The starting design is a 122-residue nanobody modelled against a PemK-like, MazF-like toxin from a type II toxin-antitoxin system of Agreia.

Target sequence: MTRLFSAFGTREPERSDSSRSRTVAPSPGRSGSEATIEVAVGALGRRRLAFEPRVDGKPDPGEVVWTWVPYEENDGRGKDRPVLIVARDSSRSVLALQLTSKPHDRDAQHFVFVGPGPWDSQVRPSWVRLDRVFRVFESGMRREASSVSRTQFAAVSSALKGLRS

Starting binder: QVQLVESGGGMVQPGGSLRLSCAASGFTFSDYLMSWVRRAPGKGPEWVSTIIPGSGKTYYADSVKGRFTISRDNAKNTLYLQMNSLKPEDTALYYCARYAGSILWGDVTVHWGQGTQVTVSS

Predicted complex (target, then binder):
Amino acid sequence: MTRLFSAFGTREPERSDSSRSRTVAPSPGRSGSEATIEVAVGALGRRRLAFEPRVDGKPDPGEVVWTWVPYEENDGRGKDRPVLIVARDSSRSVLALQLTSKPHDRDAQHFVFVGPGPWDSQVRPSWVRLDRVFRVFESGMRREASSVSRTQFAAVSSALKGLRS
Amino acid sequence: QVQLVESGGGMVQPGGSLRLSCAASGFTFSDYLMSWVRRAPGKGPEWVSTIIPGSGKTYYADSVKGRFTISRDNAKNTLYLQMNSLKPEDTALYYCARYAGSILWGDVTVHWGQGTQVTVSS
């Protein structure tokens, strides 16, 4: 088998060959007054979460976007990550949940499978993590025309409702 | 180091069955999330199925749900894909994939095997 299959089978975005994968612009939302911040899960309130794609050019619930996401330790570190928009927050910001490719068995109720999608060329299985909510400003996201399905969004919305009850 | 070796592919008629195996070595197999991914001629990679460590919960692409079963044997360090009711559109090179790294997105390393060919034709 040729190097093409081996390269495909061994490649990952994080390997030391960073020159090819890290020449793009810095992660949006990393710093400044419109940086991505973690907010209390209660910020979702009791609002009805609905899959609402619109032809208004704005980021809508159901869309997957990229932003800087602080690590759980909140020690100033973070990384550019996909997040699922679940609600509008203001005219310039949304509330979003982090996607992950490695759910925790001990906290299975906090993860909803949404499968691989257009957000990841490595075809990684993906889950939405429910227990960390982020405020993401429109200026602090990179949009790549990615979304979950209506059915996948409904599963997320239902699971969030279960946790808030 | 990490080694994933797929086997069990071959030619089969529509409606037939095959069982793919992936022999794993060089890591603690039972700790890792594992997937099957396939690549049909002229197409990009298509996720097929995933099994997580611990609970062993399984997930399937809609195109294979009800026909394929992923499983693992941690004592033998082997991942399996039982494929029943095979269709011509299942023709592809099937890869075993290991997802490793931190729990944070973007830090996950993907290791692939060499693949095993499945051909479904009359």

Every structure and binding effect here is computed rather than measured. Residues are numbered sequentially along each chain, not by an antibody scheme.

The binder's CDR3 sets W105 among target residues including W66, P82 and W119, and lays Y99 against target R124 and P125. From CDR1 and CDR2, L33, T50, I52 and Y59 cover a patch formed by target F113, P125 and W127. The framework joins in, with W47 on target F113 and P116, and P45 and W112 on target F8. Each round makes one substitution in the parent sequence, meaning the best design so far.

Round 1. What does S35R in CDR1 do?

Prediction: It is expected to reduce affinity greatly. Binder S35 only grazes target P125, and with arginine the complex cannot be modelled reliably. There may be no room for a long, charged side chain.

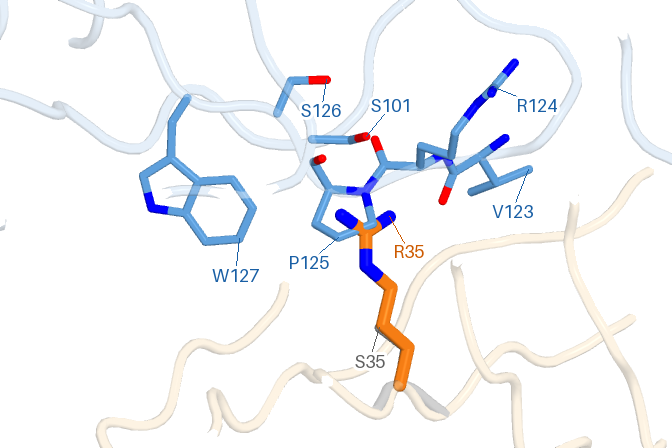
S35R overlaid on the parent's pose, with the old side chain gray, the new one orange and target residues, including P125 and W127, blue. These views use one predicted model apiece and draw its polar contacts as dashes; only those that persist from model to model count as bonds in the text.

Round 2. How does Y99N in CDR3 fare?

Prediction: It is superior by the score and becomes the parent sequence. Tyrosine hydrogen-bonds to the backbone of target V123 and rests on R124 and P125, which asparagine hardly reaches. The binder shifts, its V110 gaining a backbone hydrogen bond to target Q122 as its W105 leaves target T100. The benefit may come from this repositioning, since the local contacts shrink.

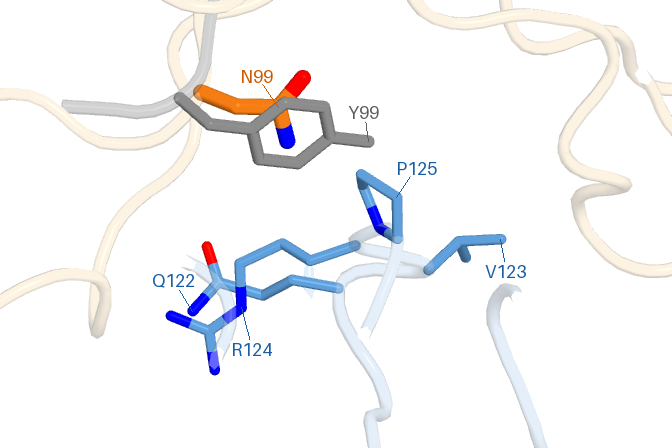
Y99N beside target Q122, V123, R124 and P125.

Round 3. What follows from R98T in CDR3?

Prediction: The predicted effect is strongly negative. Binder R98 has no lasting contact with the target, yet the threonine variant has no dependable placement. The arginine may support the shape of CDR3.

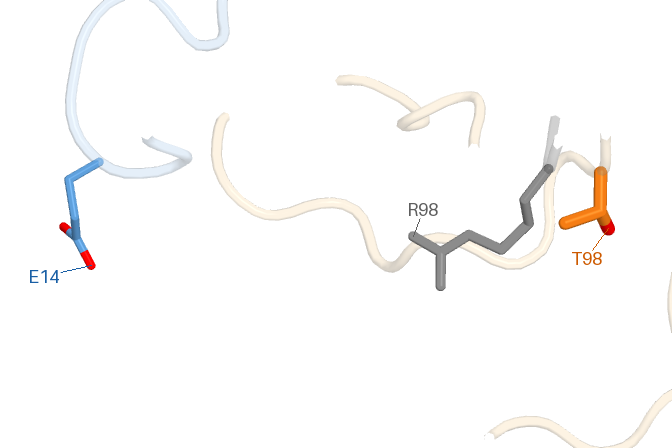
R98T with target E14.

Round 4. What about R98Y at the same position?

Prediction: It is predicted to diminish binding. Neither side chain steadily touches the target, and the binder moves so that its N99 hydrogen-bonds to target S101. These contacts do not explain the loss, which again suggests a structural role for arginine.

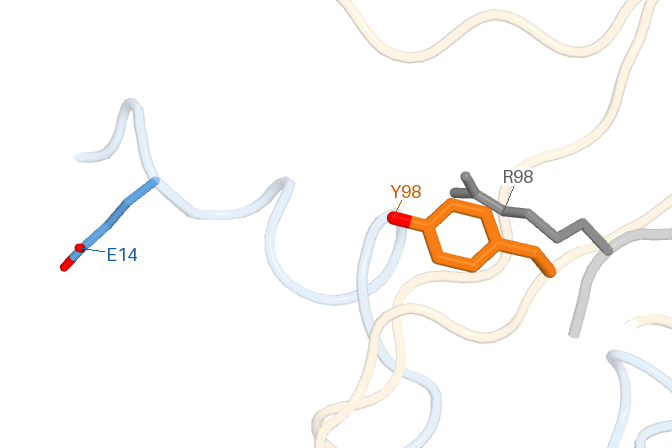
R98Y with target E14.

Round 5. How does Y59I in CDR2 compare with the parent?

Prediction: It is inferior by the score. Isoleucine still lies against target F113 and W127 but lacks tyrosine's hydrogen bond to W127. The pose changes, adding a backbone hydrogen bond from binder V108 to target R124. A flat ring probably suits this aromatic patch better than a branched chain.

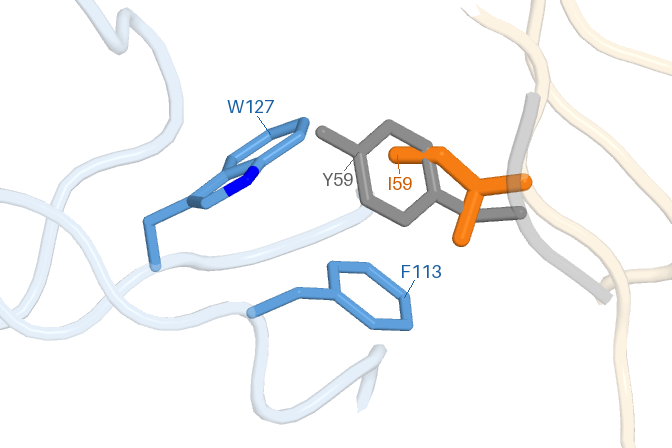
Y59I beside target F113 and W127.

Round 6. What is the effect of S35A?

Prediction: Alanine is expected to reduce affinity. The light touch on target P125 disappears and the binder moves. With arginine also disfavored, this position seems to suit a small polar side chain.

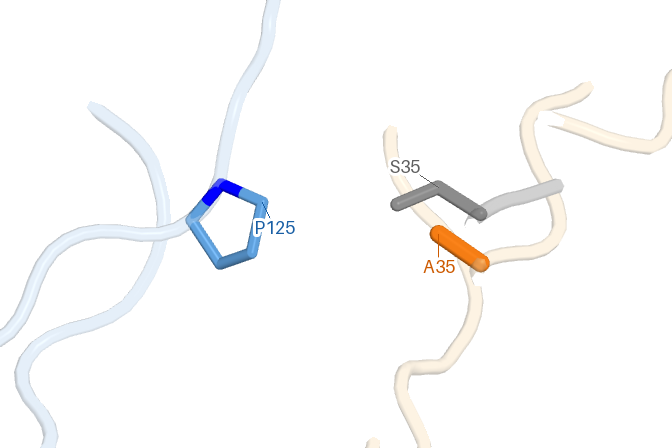
S35A near target P125.

Round 7. Does T50L in CDR2 change anything?

Prediction: Its predicted effect is negative. Leucine keeps threonine's contact with target P125 and also reaches F113, while a shift brings binder W112 onto target L4. The extra bulk may push the binder out of a better fit, so added contacts need not mean improvement.

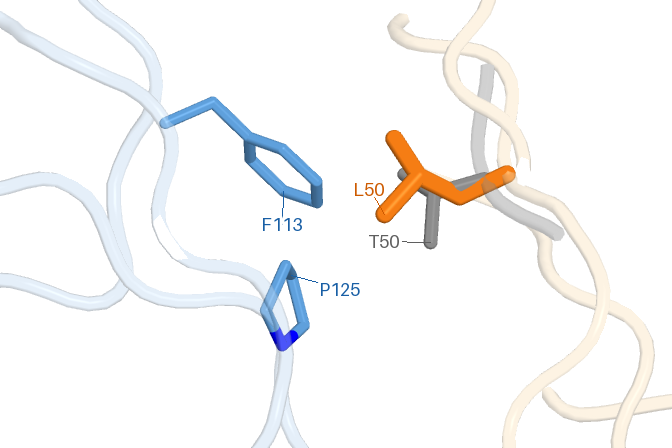
T50L beside target F113 and P125.

Round 8. What happens with Y59Q?

Prediction: Binding is predicted to diminish sharply. Tyrosine packs against target F113 and W127 and hydrogen-bonds to the latter, whereas glutamine yields no trustworthy complex. The ability to hydrogen-bond apparently cannot stand in for the ring.

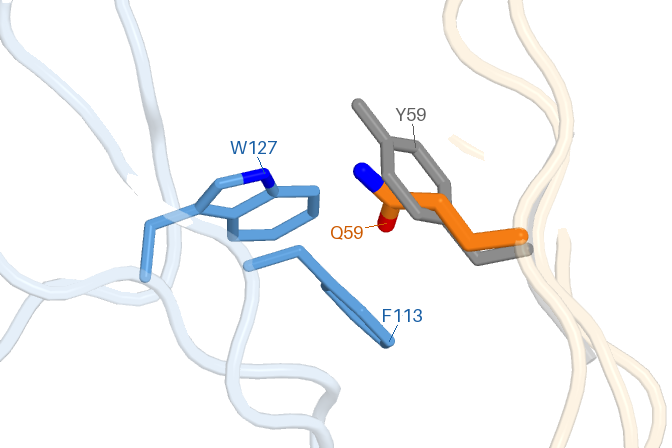
Y59Q with target F113 and W127.

Round 9. Where does I103D in CDR3 lead?

Prediction: It is expected to enhance affinity and is carried forward alongside Y99N. Isoleucine makes no persistent contact, while aspartate brushes target K102 in a shifted pose. That touch explains little, but a negative charge plausibly suits a site containing target K79, R81 and K102.

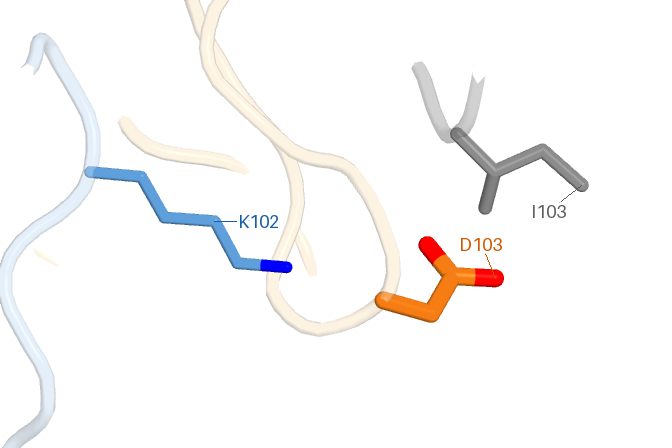
I103D near target K102, with the old binder overlaid on the new pose.

Round 10. What does T109V in CDR3 bring?

Prediction: The score is essentially unchanged, and the parent sequence stays. Threonine skims target Q122, and valine skims R3 and L4 as well. Contacts this faint seem indifferent to swapping a hydroxyl for a methyl.

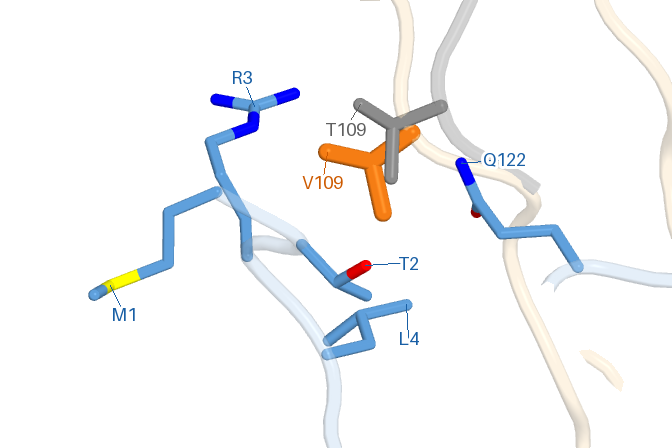
T109V near target R3, L4 and Q122, with the old binder overlaid on the new pose.

Round 11. How is P53S in CDR2 received?

Prediction: The predicted effect is neutral, so proline remains. Both residues only just reach target D105, suggesting that the interface depends little on proline's rigidity.

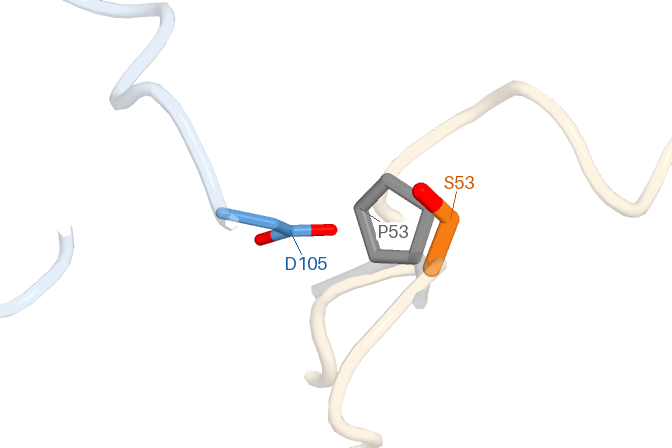
P53S near target D105, with the old binder overlaid on the new pose.

Round 12. What comes of N99Y, which returns the starting residue?

Prediction: It is predicted to boost binding and gives the new parent sequence. Asparagine here rests on target P125, whereas tyrosine spans V123, R124 and P125 and hydrogen-bonds to the backbones of Q122 and V123. As the binder resettles, its L33 and I52 meet target P103 and its W47 meets target V123, while its V110 leaves target R124. This reverses the preference of round 2. The only difference in background is binder D103, which may favor a pose where tyrosine fits better.

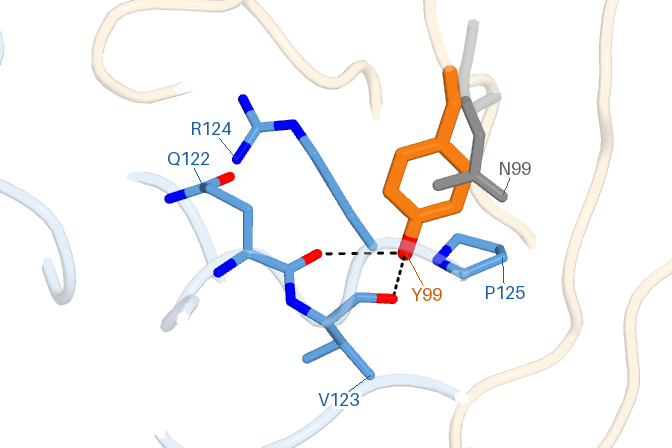
N99Y beside target Q122 through P125, with the old binder overlaid on the new pose.

Round 13. How does I52F in CDR2 turn out?

Prediction: It is far inferior by the score. Phenylalanine retains isoleucine's contacts with target P103 and W127 and adds D105. The shifted binder gains other contacts, including backbone hydrogen bonds to target D105 and K102, but its L33 loses target P103 and P125 and its W47 loses target V123. The larger ring probably disturbs the surrounding nonpolar packing.

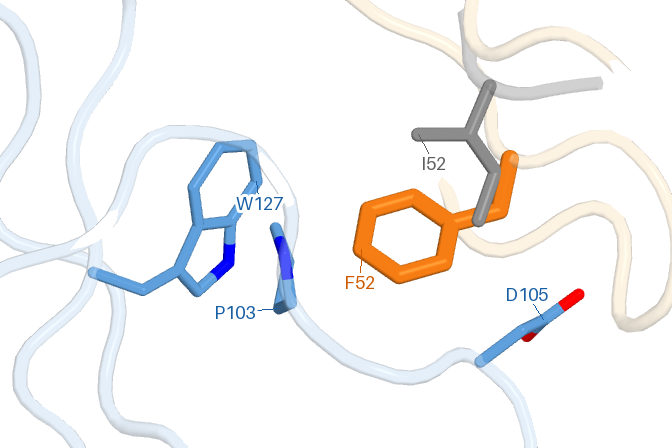
I52F beside target P103, D105 and W127.

Round 14. What results from L104I in CDR3?

Prediction: Affinity is expected to stay about level, and leucine is retained. Both residues hydrogen-bond through their backbone to target S101, and isoleucine adds such a bond to R124. Side-chain branching may matter little where the main chain makes the contact.

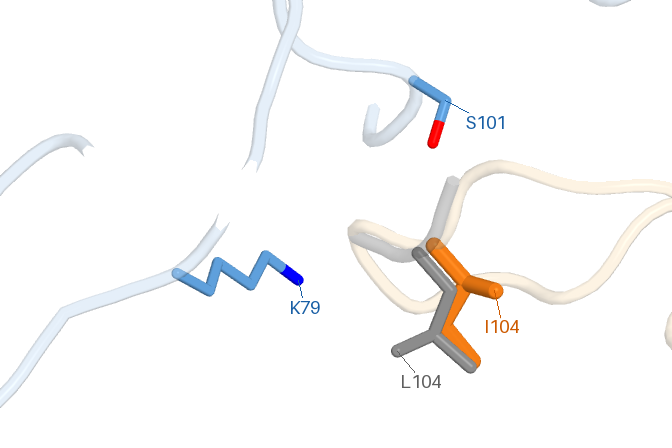
L104I near target K79 and S101.

Round 15. And P53N, back in CDR2?

Prediction: It roughly ties with the parent by the score and is not adopted. Asparagine lightly touches target P103 as well as D105. Binder Y95 gains target F8 while binder L33 loses target P103 and W127, changes that may offset each other.

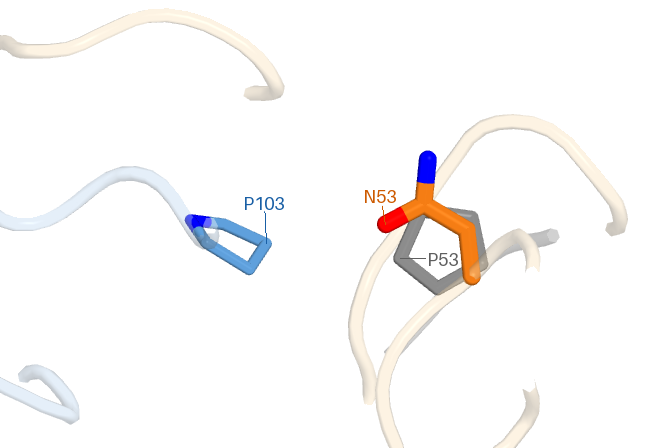
P53N near target P103.

Round 16. What does Y99R do?

Prediction: It is expected to reduce affinity substantially. Arginine preserves the hydrogen bonds to the target backbone at Q122 and V123 and the packing on R124 and P125, but no longer packs against V123. Binder V2 gains a backbone hydrogen bond to target T2. So large a loss may reflect both the missing ring and a positive charge placed beside target R124.

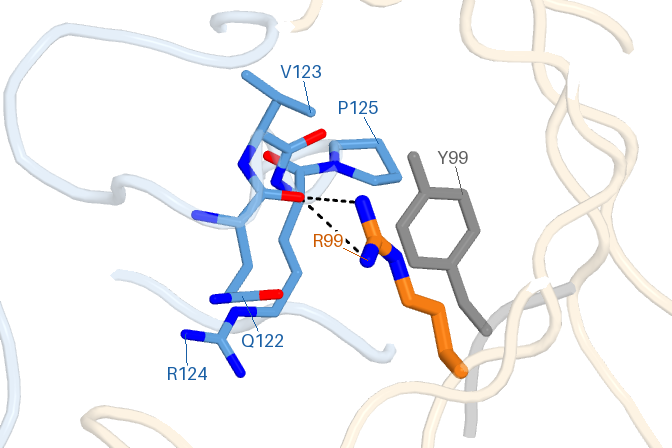
Y99R beside target Q122, V123, R124 and P125.

Round 17. How does Y59A fare?

Prediction: The predicted effect is strongly negative. In this parent, tyrosine lies on target F113 and W127 without its earlier hydrogen bond, and with alanine no convincing arrangement emerges. Ring packing is therefore likely to be tyrosine's main contribution.

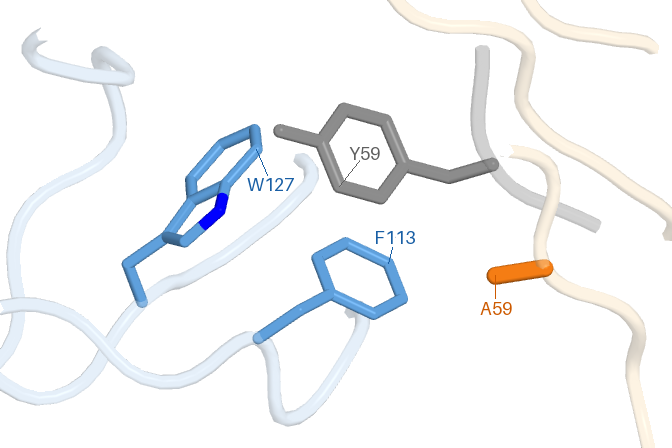
Y59A with target F113 and W127.

Round 18. What is the effect of G106E in CDR3?

Prediction: Little change in binding is predicted, and glycine stays. Its backbone hydrogen bond to target R124 gives way to glutamate packing on target K79, close to the like charge of D80. In the altered pose, binder D103 loses its salt bridge to target R81, its backbone bond to K79 and its packing on T100. It gains a backbone bond to R81, and binder L104 reaches target Y71. The gains and losses appear to cancel.

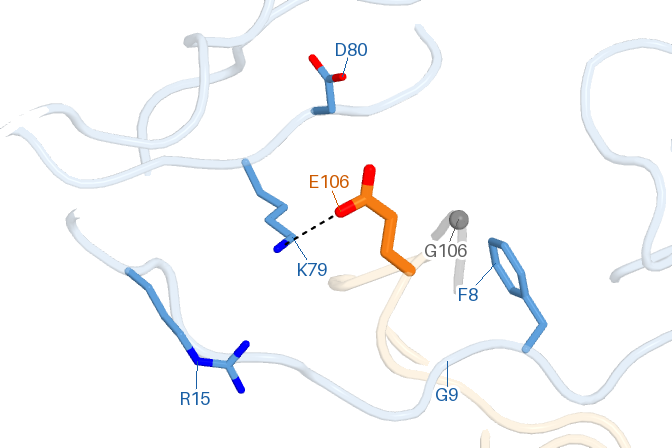
G106E near target R15, K79 and D80.

The best design overall is the one from round 12, which is far superior to the start by the score. Because position 99 returns to tyrosine, I103D is its only difference from the start and accounts for the predicted gain.

Final binder: QVQLVESGGGMVQPGGSLRLSCAASGFTFSDYLMSWVRRAPGKGPEWVSTIIPGSGKTYYADSVKGRFTISRDNAKNTLYLQMNSLKPEDTALYYCARYAGSDLWGDVTVHWGQGTQVTVSS

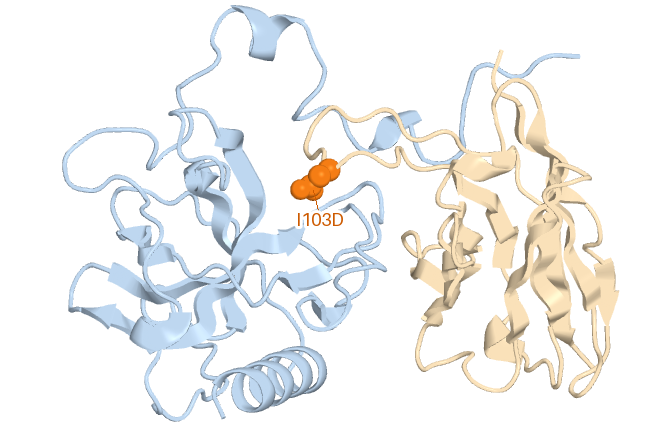
The final complex, with the target pale blue, the binder pale orange and the I103D side chain as orange spheres.

The predictions favor a binder that brings an acidic side chain to the target's basic patch. In the final model, binder D103 forms a salt bridge with target R81, hydrogen-bonds to T100 and the backbone of S101, and lies against K102. Nearby, binder W105 nestles among target W66, P82 and W119, although no round tests it.

They also favor tyrosine at binder position 59, against target F113 and W127, and, once D103 is present, at position 99, along target Q122 to P125. The binder's small S35, moderately sized T50 and I52, and possibly structural R98 are best kept, while positions 53, 104, 106 and 109 tolerate the substitutions tried without benefit. The changes to avoid are extra bulk at 35, 50 or 52, loss of the hydroxyl at 35 or the ring at 59, and arginine at 99.